Mutating a nanobody against a Poribacteria FlgD/Vpr Ig-like protein

Our target was the FlgD/Vpr Ig-like domain-containing protein from Poribacteria bacterium.

Target sequence: MWDYRSVDEPSSVESRGKKLVTLGQIKRTQLFQNYPNPFNPETWIPYRLADASDVQITIYDARGTVVRQLDLGHQRAGAYQTRGRAAHWDGTNETGEKVSSGVYFYQLQADNVSLLRKMVILQ

Starting nanobody, numbered sequentially along the chain: QVQLVESGGGLVQPGRSLRLSCAASGYTISNAVMAWYRQAPGKQRELVASIFTDGVINYADSVKGRFTISRDNGKNTVYLQMNSLKPEDTAVYYCNVPSDNYWGQGTQVTVSS

Predicted complex (target, then binder):
């Protein structure tokens, strides 16, 4: 069962007393924790789209340098959380080289919505 | 106990400036990515600016050239200088630590005549 919390929720809506968004009800675009995390060598980045959107995921290292961009194209509103639908990163940069172990950040851009989360690679 | 406390919001006329502050306690910001988000009425929350550990900064396209994120490690505080404010900037602004998913309570910014 995936963690339903996302970066678009204030801290006051943590695991206690918060609204839960049930599967199949998508009121807002959300970016979830990647799985596995930590990962080696690959991970899946789950998200939900409230509206049909042009979707891109940008991966930064801890310094803020872009290491990879995943252009997912135009996608219908819906849940993109299973391995067949979620975004996928194999831990490589734009030239196919494995990136160093460490902390990375992934940014979902879905039209006007932008959300940022952390992931950890161990390779 | 980690707390992020935003301040500096208010009602201002278009074209004016505001400076938001996010004071952190229980957490040392100098070694973390820090971010500002905003949530406008009827819209979902969006990333506005982020500042990485080496000082690399990213901005949303809608605020580039008008907003500046910075940090003062001595005060353990992150700032968002907002110049040339527009009605579209009306939102609750939140301070965030992406690596540990800490959030502040938010501060309201309203830009209207």
């Amino acid at each position: 069962m995936w963690d339903y919390r996302s970066v678009d929720e204030p801290s006051s809506v943590e695991s206690r007393g918060k609204k839960l968004v049930t599967l199949g009800q998508i009121k807002r675009t959300q970016l979830f924790q990647n799985y596995p995390n930590p990962f080696n060598p690959e991970t899946w980045i789950p998200y939900r789209l409230a509206d049909a959107s042009d979707v891109q995921i940008t991966i930064y290292d801890a310094r803020g340098t872009v290491v990879r961009q995943l252009d997912l194209g135009h996608q219908r509103a819906g849940a993109y959380q299973t391995r067949g639908r979620a975004a996928h990163w194999d831990g490589t940069n734009e030239t196919g080289e494995k990136v160093s172990s460490g902390v990375y950040f992934y940014q979902l851009q879905a039209d006007n919505v932008s959300l940022l989360r952390k992931m950890v690679i161990l390779q | 106990q980690v707390q992020l406390v935003e301040s500096g919001g208010g009602l201002v006329q278009p074209g004016r400036s505001l400076r938001l502050s996010c004071a952190a306690s229980g957490y040392t910001i100098s070694n973390a990515v820090m971010a500002w988000y905003r949530q406008a009425p009827g819209k979902q929350r969006e990333l506005v600016a982020s500042i990485f550990t080496d000082g690399v900064i990213n901005y949303a396209d809608s605020v580039k050239g008008r907003f500046t994120i910075s940090r003062d490690n001595g005060k353990n505080t992150v700032y968002l200088q907002m110049n040339s404010l527009k009605p579209e900037d009306t939102a609750v602004y939140y301070c965030n630590v992406p690596s540990d998913n800490y959030w502040g309570q938010g501060t309201q910014v309203t830009v209207s005549s």

Every structure here was computed, and every effect on binding was judged from a predicted interface rather than measured.

1. The first design combined Val33Gln/Asp54Trp/Ser99Glu. In the starting nanobody, our initial parent, Val33 in CDR1 lay against target Phe105, and Asp54 in CDR2 against target Arg63. Ser99 in CDR3 touched target Phe105 and Lys118, with its backbone hydrogen-bonded to the lysine. The trio was predicted to impair binding and was dropped. No reliable bound arrangement emerged. Losing a hydrophobic contact, or a negative charge beside arginine, may have hurt, but no single mutation could be blamed.

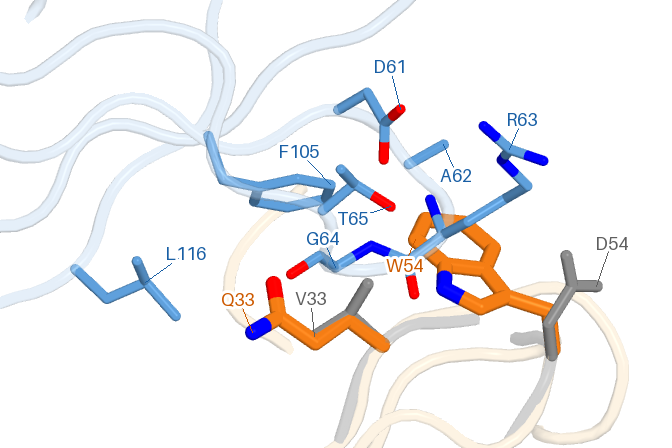
Asp54Trp and Val33Gln are overlaid on the parent's pose near target Arg63 and Phe105, with old side chains gray, new ones orange and target residues blue. The close-ups each come from a single predicted structure, whose polar contacts are dashed; the text follows the consensus of the predictions, so the two can differ.

2. Next came Val56Thr in CDR2, where the valine rested on target Arg63 and Gly64. Predicted affinity was lower, so the parent stayed. The variant could not be placed with confidence. Threonine has valine's shape with a hydroxyl replacing a methyl, and in this setting that hydroxyl may have lacked a good partner.

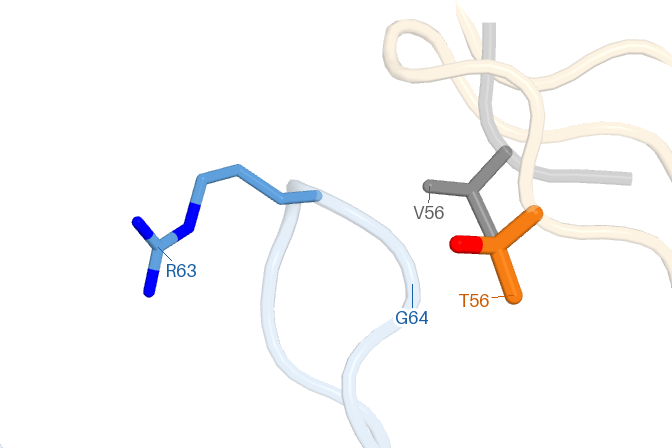
Val56Thr is shown beside target Arg63 and Gly64.

3. Phe52Pro changed a CDR2 residue whose ring contacted Tyr60, Arg63, Gly64 and Phe105 on the target. This design scored below the parent and was set aside. Its position on the target was uncertain, plausibly because proline offers much less surface than phenylalanine and also constrains the backbone.

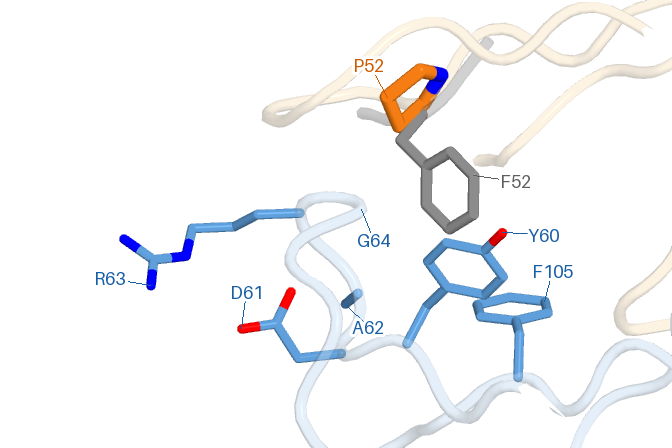
Phe52Pro is superimposed on the parent's pose among target Tyr60, Arg63, Gly64 and Phe105.

4. In CDR3, Ser99Pro replaced the serine that touched target Phe105 and bonded through its backbone to target Lys118. The mutation was predicted to destabilize the complex and was not kept. There was no dependable structure to inspect, but proline's ring may have bent the loop away from the shape those contacts needed.

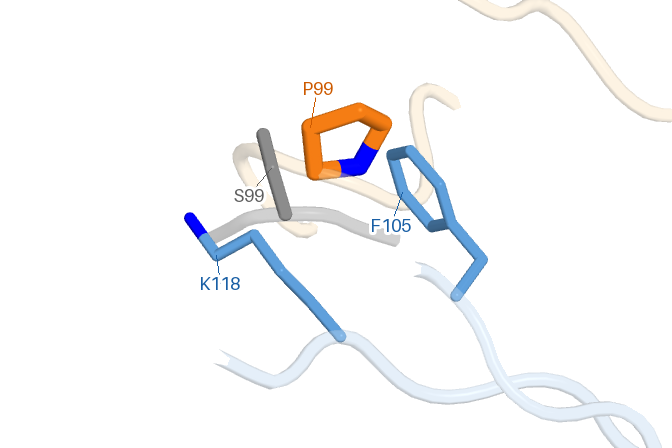
Ser99Pro appears with target Phe105 and Lys118.

5. Thr53Ser/Asn58Leu/Pro98Leu spanned two loops. In CDR2, Thr53 grazed target Ala62 and Asn58 leaned on target Tyr60; in CDR3, Pro98 met target Phe105 and Leu116. Together the mutations were predicted to diminish binding, leaving the parent unchanged. The binding geometry was unresolved. Either leucine might have fitted poorly, but the three effects could not be separated.

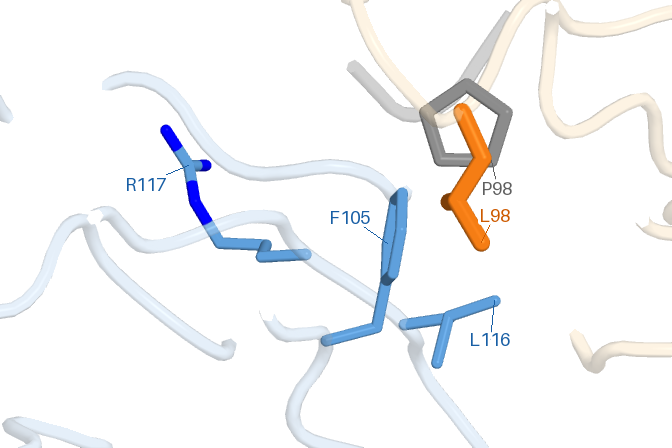
Pro98Leu is laid onto the parent's pose beside target Phe105, Leu116 and Arg117.

6. Ser99Ala removed the hydroxyl from the CDR3 serine next to target Phe105 and Lys118. It was predicted to improve binding, and this design became the parent. Ala99 retained the Phe105 contact and the backbone hydrogen bond to Lys118, while nanobody Thr53 gained a backbone-to-backbone hydrogen bond with target Ala62. A small nonpolar group probably suited the aromatic neighbor without restricting the loop as proline would.

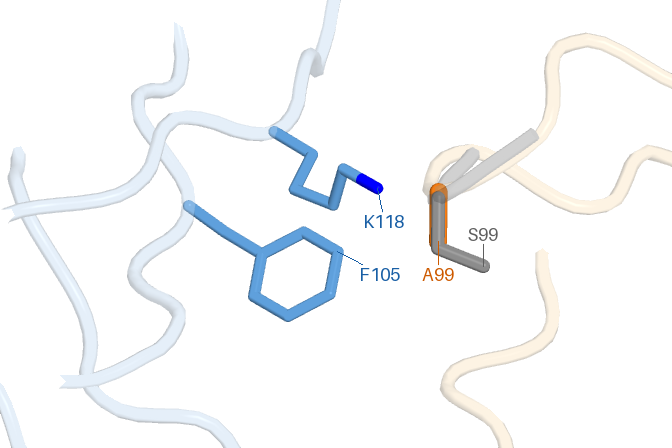
Ser99Ala is drawn next to target Phe105 and Lys118.

7. With Ala99 in place, Val56Thr again replaced the CDR2 valine lying against target Arg63 and Gly64. The design scored far below the parent and was discarded. No convincing complex was obtained. As before, the loop may have given up nonpolar contact without a compensating polar interaction.

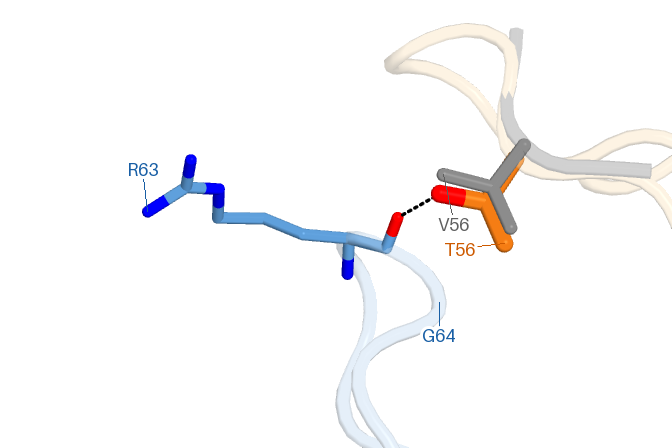
Target Arg63 and Gly64 are shown with Val56Thr.

8. Asn58Arg put a long, positively charged side chain at the end of CDR2, where asparagine had touched target Tyr60. Predicted affinity was higher, and the mutation was carried forward. Arg58 still lay against Tyr60 and added a hydrogen bond to the backbone of target Gly64. Its extra reach likely let it contact the ring while donating to a carbonyl in the target's loop.

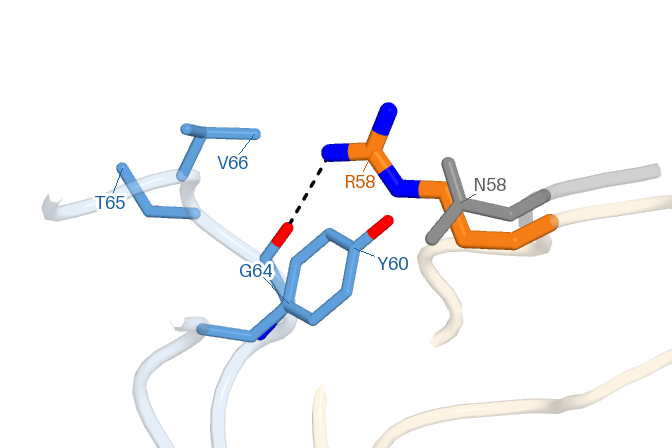
Asn58Arg is shown near target Tyr60, Gly64 and Val66.

9. Back in CDR3, Pro98Val altered the residue that sat against target Phe105 and Leu116. This was predicted to stabilize the complex, so Val98 joined Arg58 and Ala99 in the parent. The valine preserved those contacts and also reached target Arg117. A branched hydrophobic side chain on a less constrained backbone may have fitted the target's strands more closely.

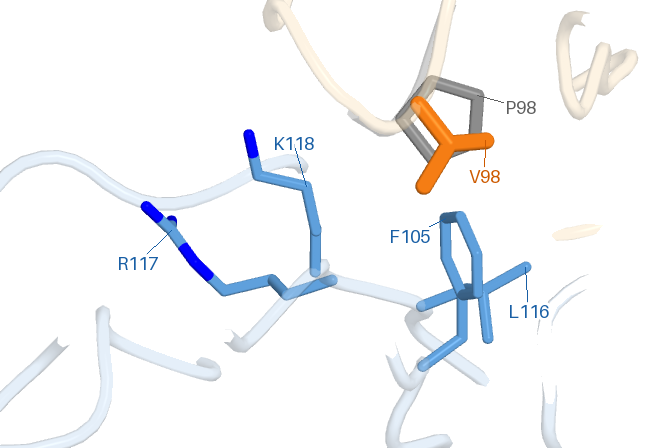
Pro98Val appears alongside target Phe105, Leu116 and Arg117.

10. Phe52Ile exchanged the CDR2 aromatic ring for a branched aliphatic group. By now the phenylalanine touched target Ala62 as well as Tyr60, Arg63, Gly64 and Phe105. Predicted affinity was much lower, and Phe52 stayed. The variant had no trustworthy placement. Hydrophobicity alone was apparently insufficient, perhaps because spanning the target's loop and its aromatic residues required a broad, flat ring.

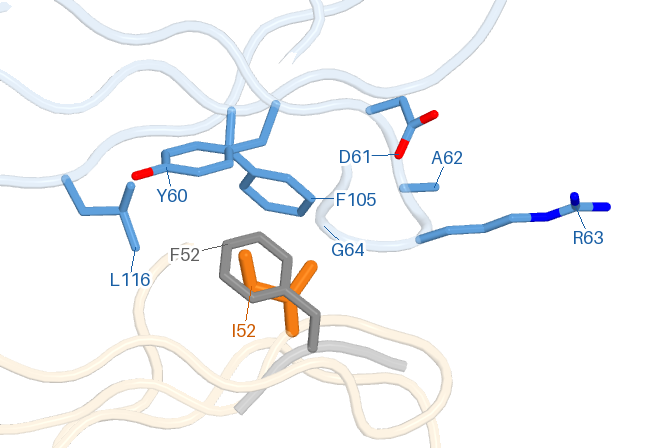
Phe52Ile is drawn among target Tyr60, Ala62, Arg63, Gly64 and Phe105.

11. The next design carried Ser50Pro/Val56Trp/Tyr102Val. In CDR2, Ser50 only brushed target Leu116 and Val56 contacted target Arg63 and Gly64, while Tyr102 in CDR3 had no consistent partner on the target. The combination was predicted to impair binding severely and was abandoned. How it would sit remained unclear. Proline could have distorted the start of CDR2, or tryptophan crowded the target's loop, but neither was tested alone.

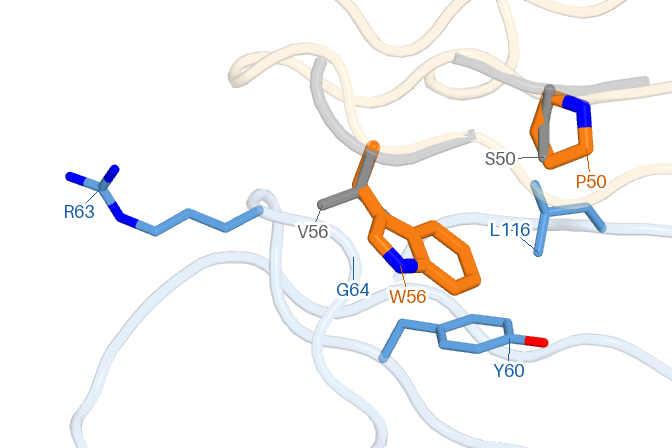
Val56Trp and Ser50Pro are shown with target Tyr60, Arg63, Gly64 and Leu116.

12. Ala99Pro replaced the CDR3 alanine, which in this parent touched target Lys118 and hydrogen-bonded to it through the backbone. The mutation was predicted to diminish binding sharply, so alanine was retained. No bound structure could be trusted. The result echoed Ser99Pro and again suggested that this stretch of backbone could not accommodate proline.

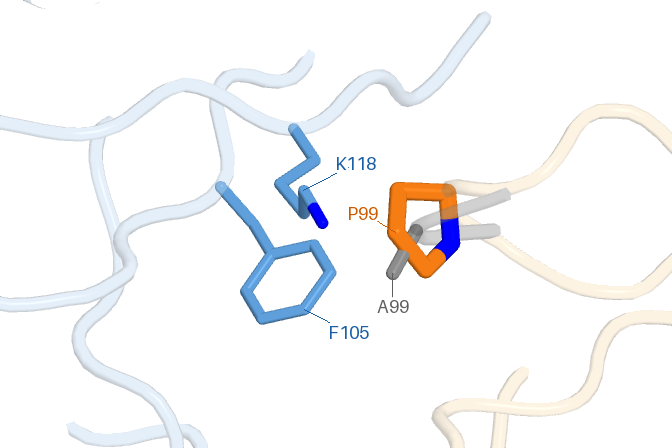
Ala99Pro is seen beside target Phe105 and Lys118.

13. Phe52Asn introduced a small polar amide in place of the CDR2 ring that met target Tyr60, Phe105 and the loop from Ala62 to Gly64. It scored far below the parent and went no further. Its contacts could not be assigned reliably, but as with proline and isoleucine, loss of the broad aromatic surface was the likely cause.

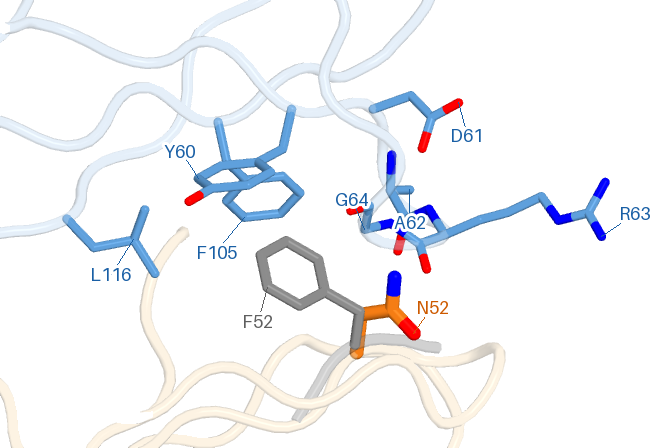
Phe52Asn is overlaid on the parent's pose near target Tyr60, Ala62, Arg63, Gly64 and Phe105.

14. Ile57Thr changed a CDR2 residue that made no lasting contact with the target. It was predicted to boost binding and passed into the parent. Thr57 had no regular target partner either, although nanobody Thr53 now nestled against target Ala62. The mutated residue's own contacts did not explain the gain; a subtle adjustment of CDR2 was one possibility.

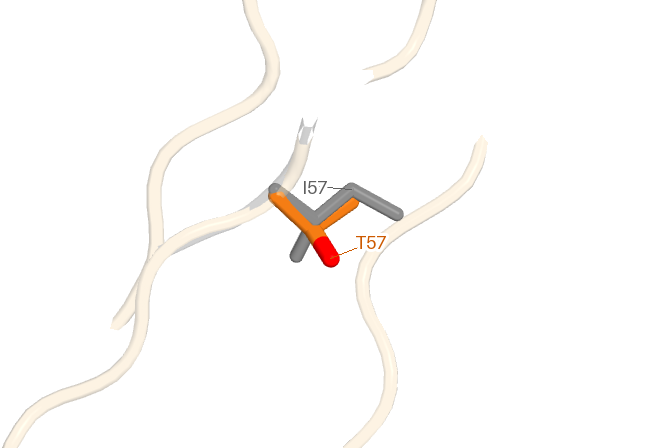
Ile57Thr is shown with no target residue close enough to draw.

15. Then came Asp54Ser/Val56Thr/Asp100Asn. In CDR2, Asp54 touched target Arg63, and Val56 touched both Arg63 and Gly64; Asp100 in CDR3 did not consistently engage the target. Predicted affinity was higher, making this the new parent. Ser54 and Thr56 each hydrogen-bonded to the Arg63 backbone, with Ser54 resting against Arg63 and Thr56 against Gly64. Asn100 remained without a stable contact. Val56Thr alone had scored below earlier parents, so its hydroxyl may have needed the neighboring serine or the mutations adopted since. No single change could take the credit.

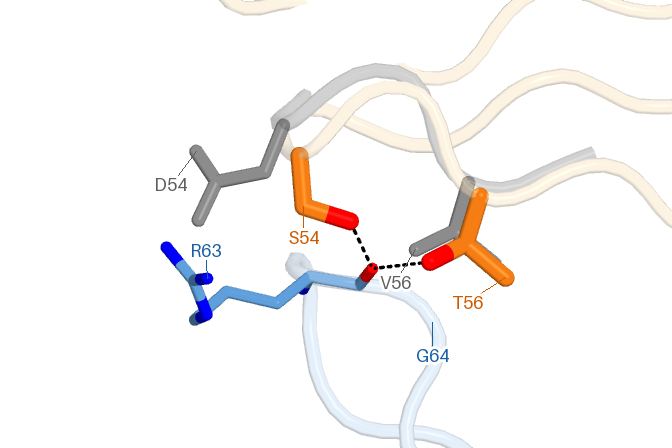
Val56Thr and Asp54Ser are drawn with target Arg63 and Gly64.

16. Asn100Gly removed the side chain from that CDR3 position, which had no persistent contact with the target. The mutation was predicted to destabilize the complex, and Asn100 was kept. Glycine likewise found no steady partner, so the contacts offered no explanation. Its flexibility might have loosened the loop carrying Val98 and Ala99.

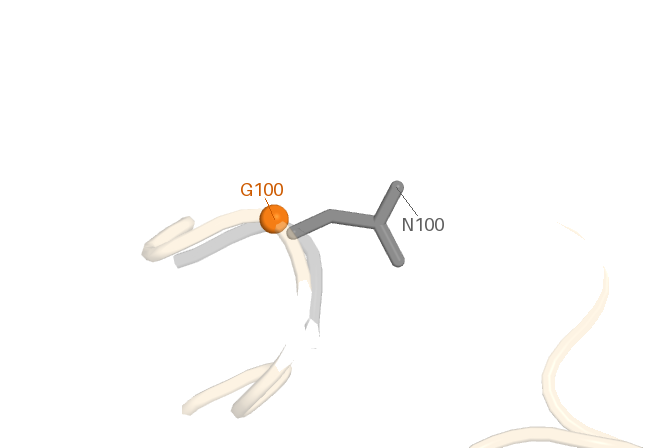
Asn100Gly appears without target residues, as none lay near enough to draw.

The best design overall was design 15, which scored far above the starting nanobody and had a confidently predicted interface. It carried Asp54Ser/Val56Thr/Ile57Thr/Asn58Arg/Pro98Val/Ser99Ala/Asp100Asn.

Final sequence: QVQLVESGGGLVQPGRSLRLSCAASGYTISNAVMAWYRQAPGKQRELVASIFTSGTTRYADSVKGRFTISRDNGKNTVYLQMNSLKPEDTAVYYCNVVANNYWGQGTQVTVSS

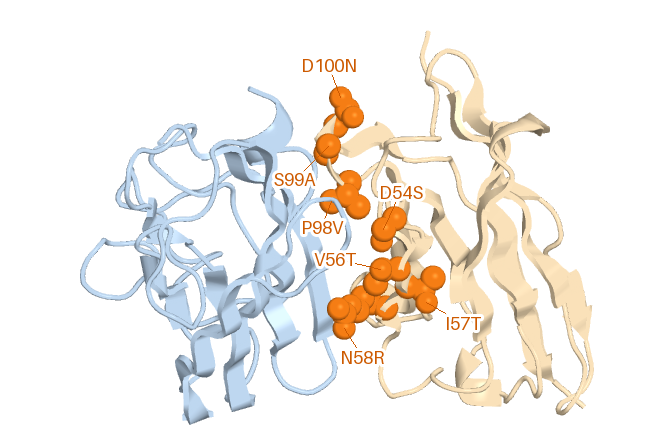
The whole final complex is shown with the target pale blue, the nanobody pale orange and the side chains that differ from the start as orange spheres.

So what did this target want from a binder? The predictions favored nonpolar side chains around target Phe105: Val33, Phe52, Val98 and a small Ala99. Phe52 also reached target Tyr60 and the adjoining loop, and every replacement tried there lowered predicted affinity.

Along that target loop, from Ala62 to Gly64, the predictions favored hydrogen bonds to the backbone. These came from Thr53, a long Arg58, and the small hydroxyl-bearing Ser54 and Thr56, a pair favored only as part of a combination. Threonine was also preferred to isoleucine at binder position 57, apparently indirectly.

The nanobody's framework supplied the rest of the modelled interface, although it was never varied. Tyr37 lay against target Leu115 and bonded to the Leu116 backbone, Gln44 met target Arg28, Thr29 and Val113, and Leu47 contacted target Gln107 and Ser114.

On the binder, the predictions argued against proline at 99, glycine at 100, threonine at 56 without other CDR2 changes, and giving up the aromatic ring at 52.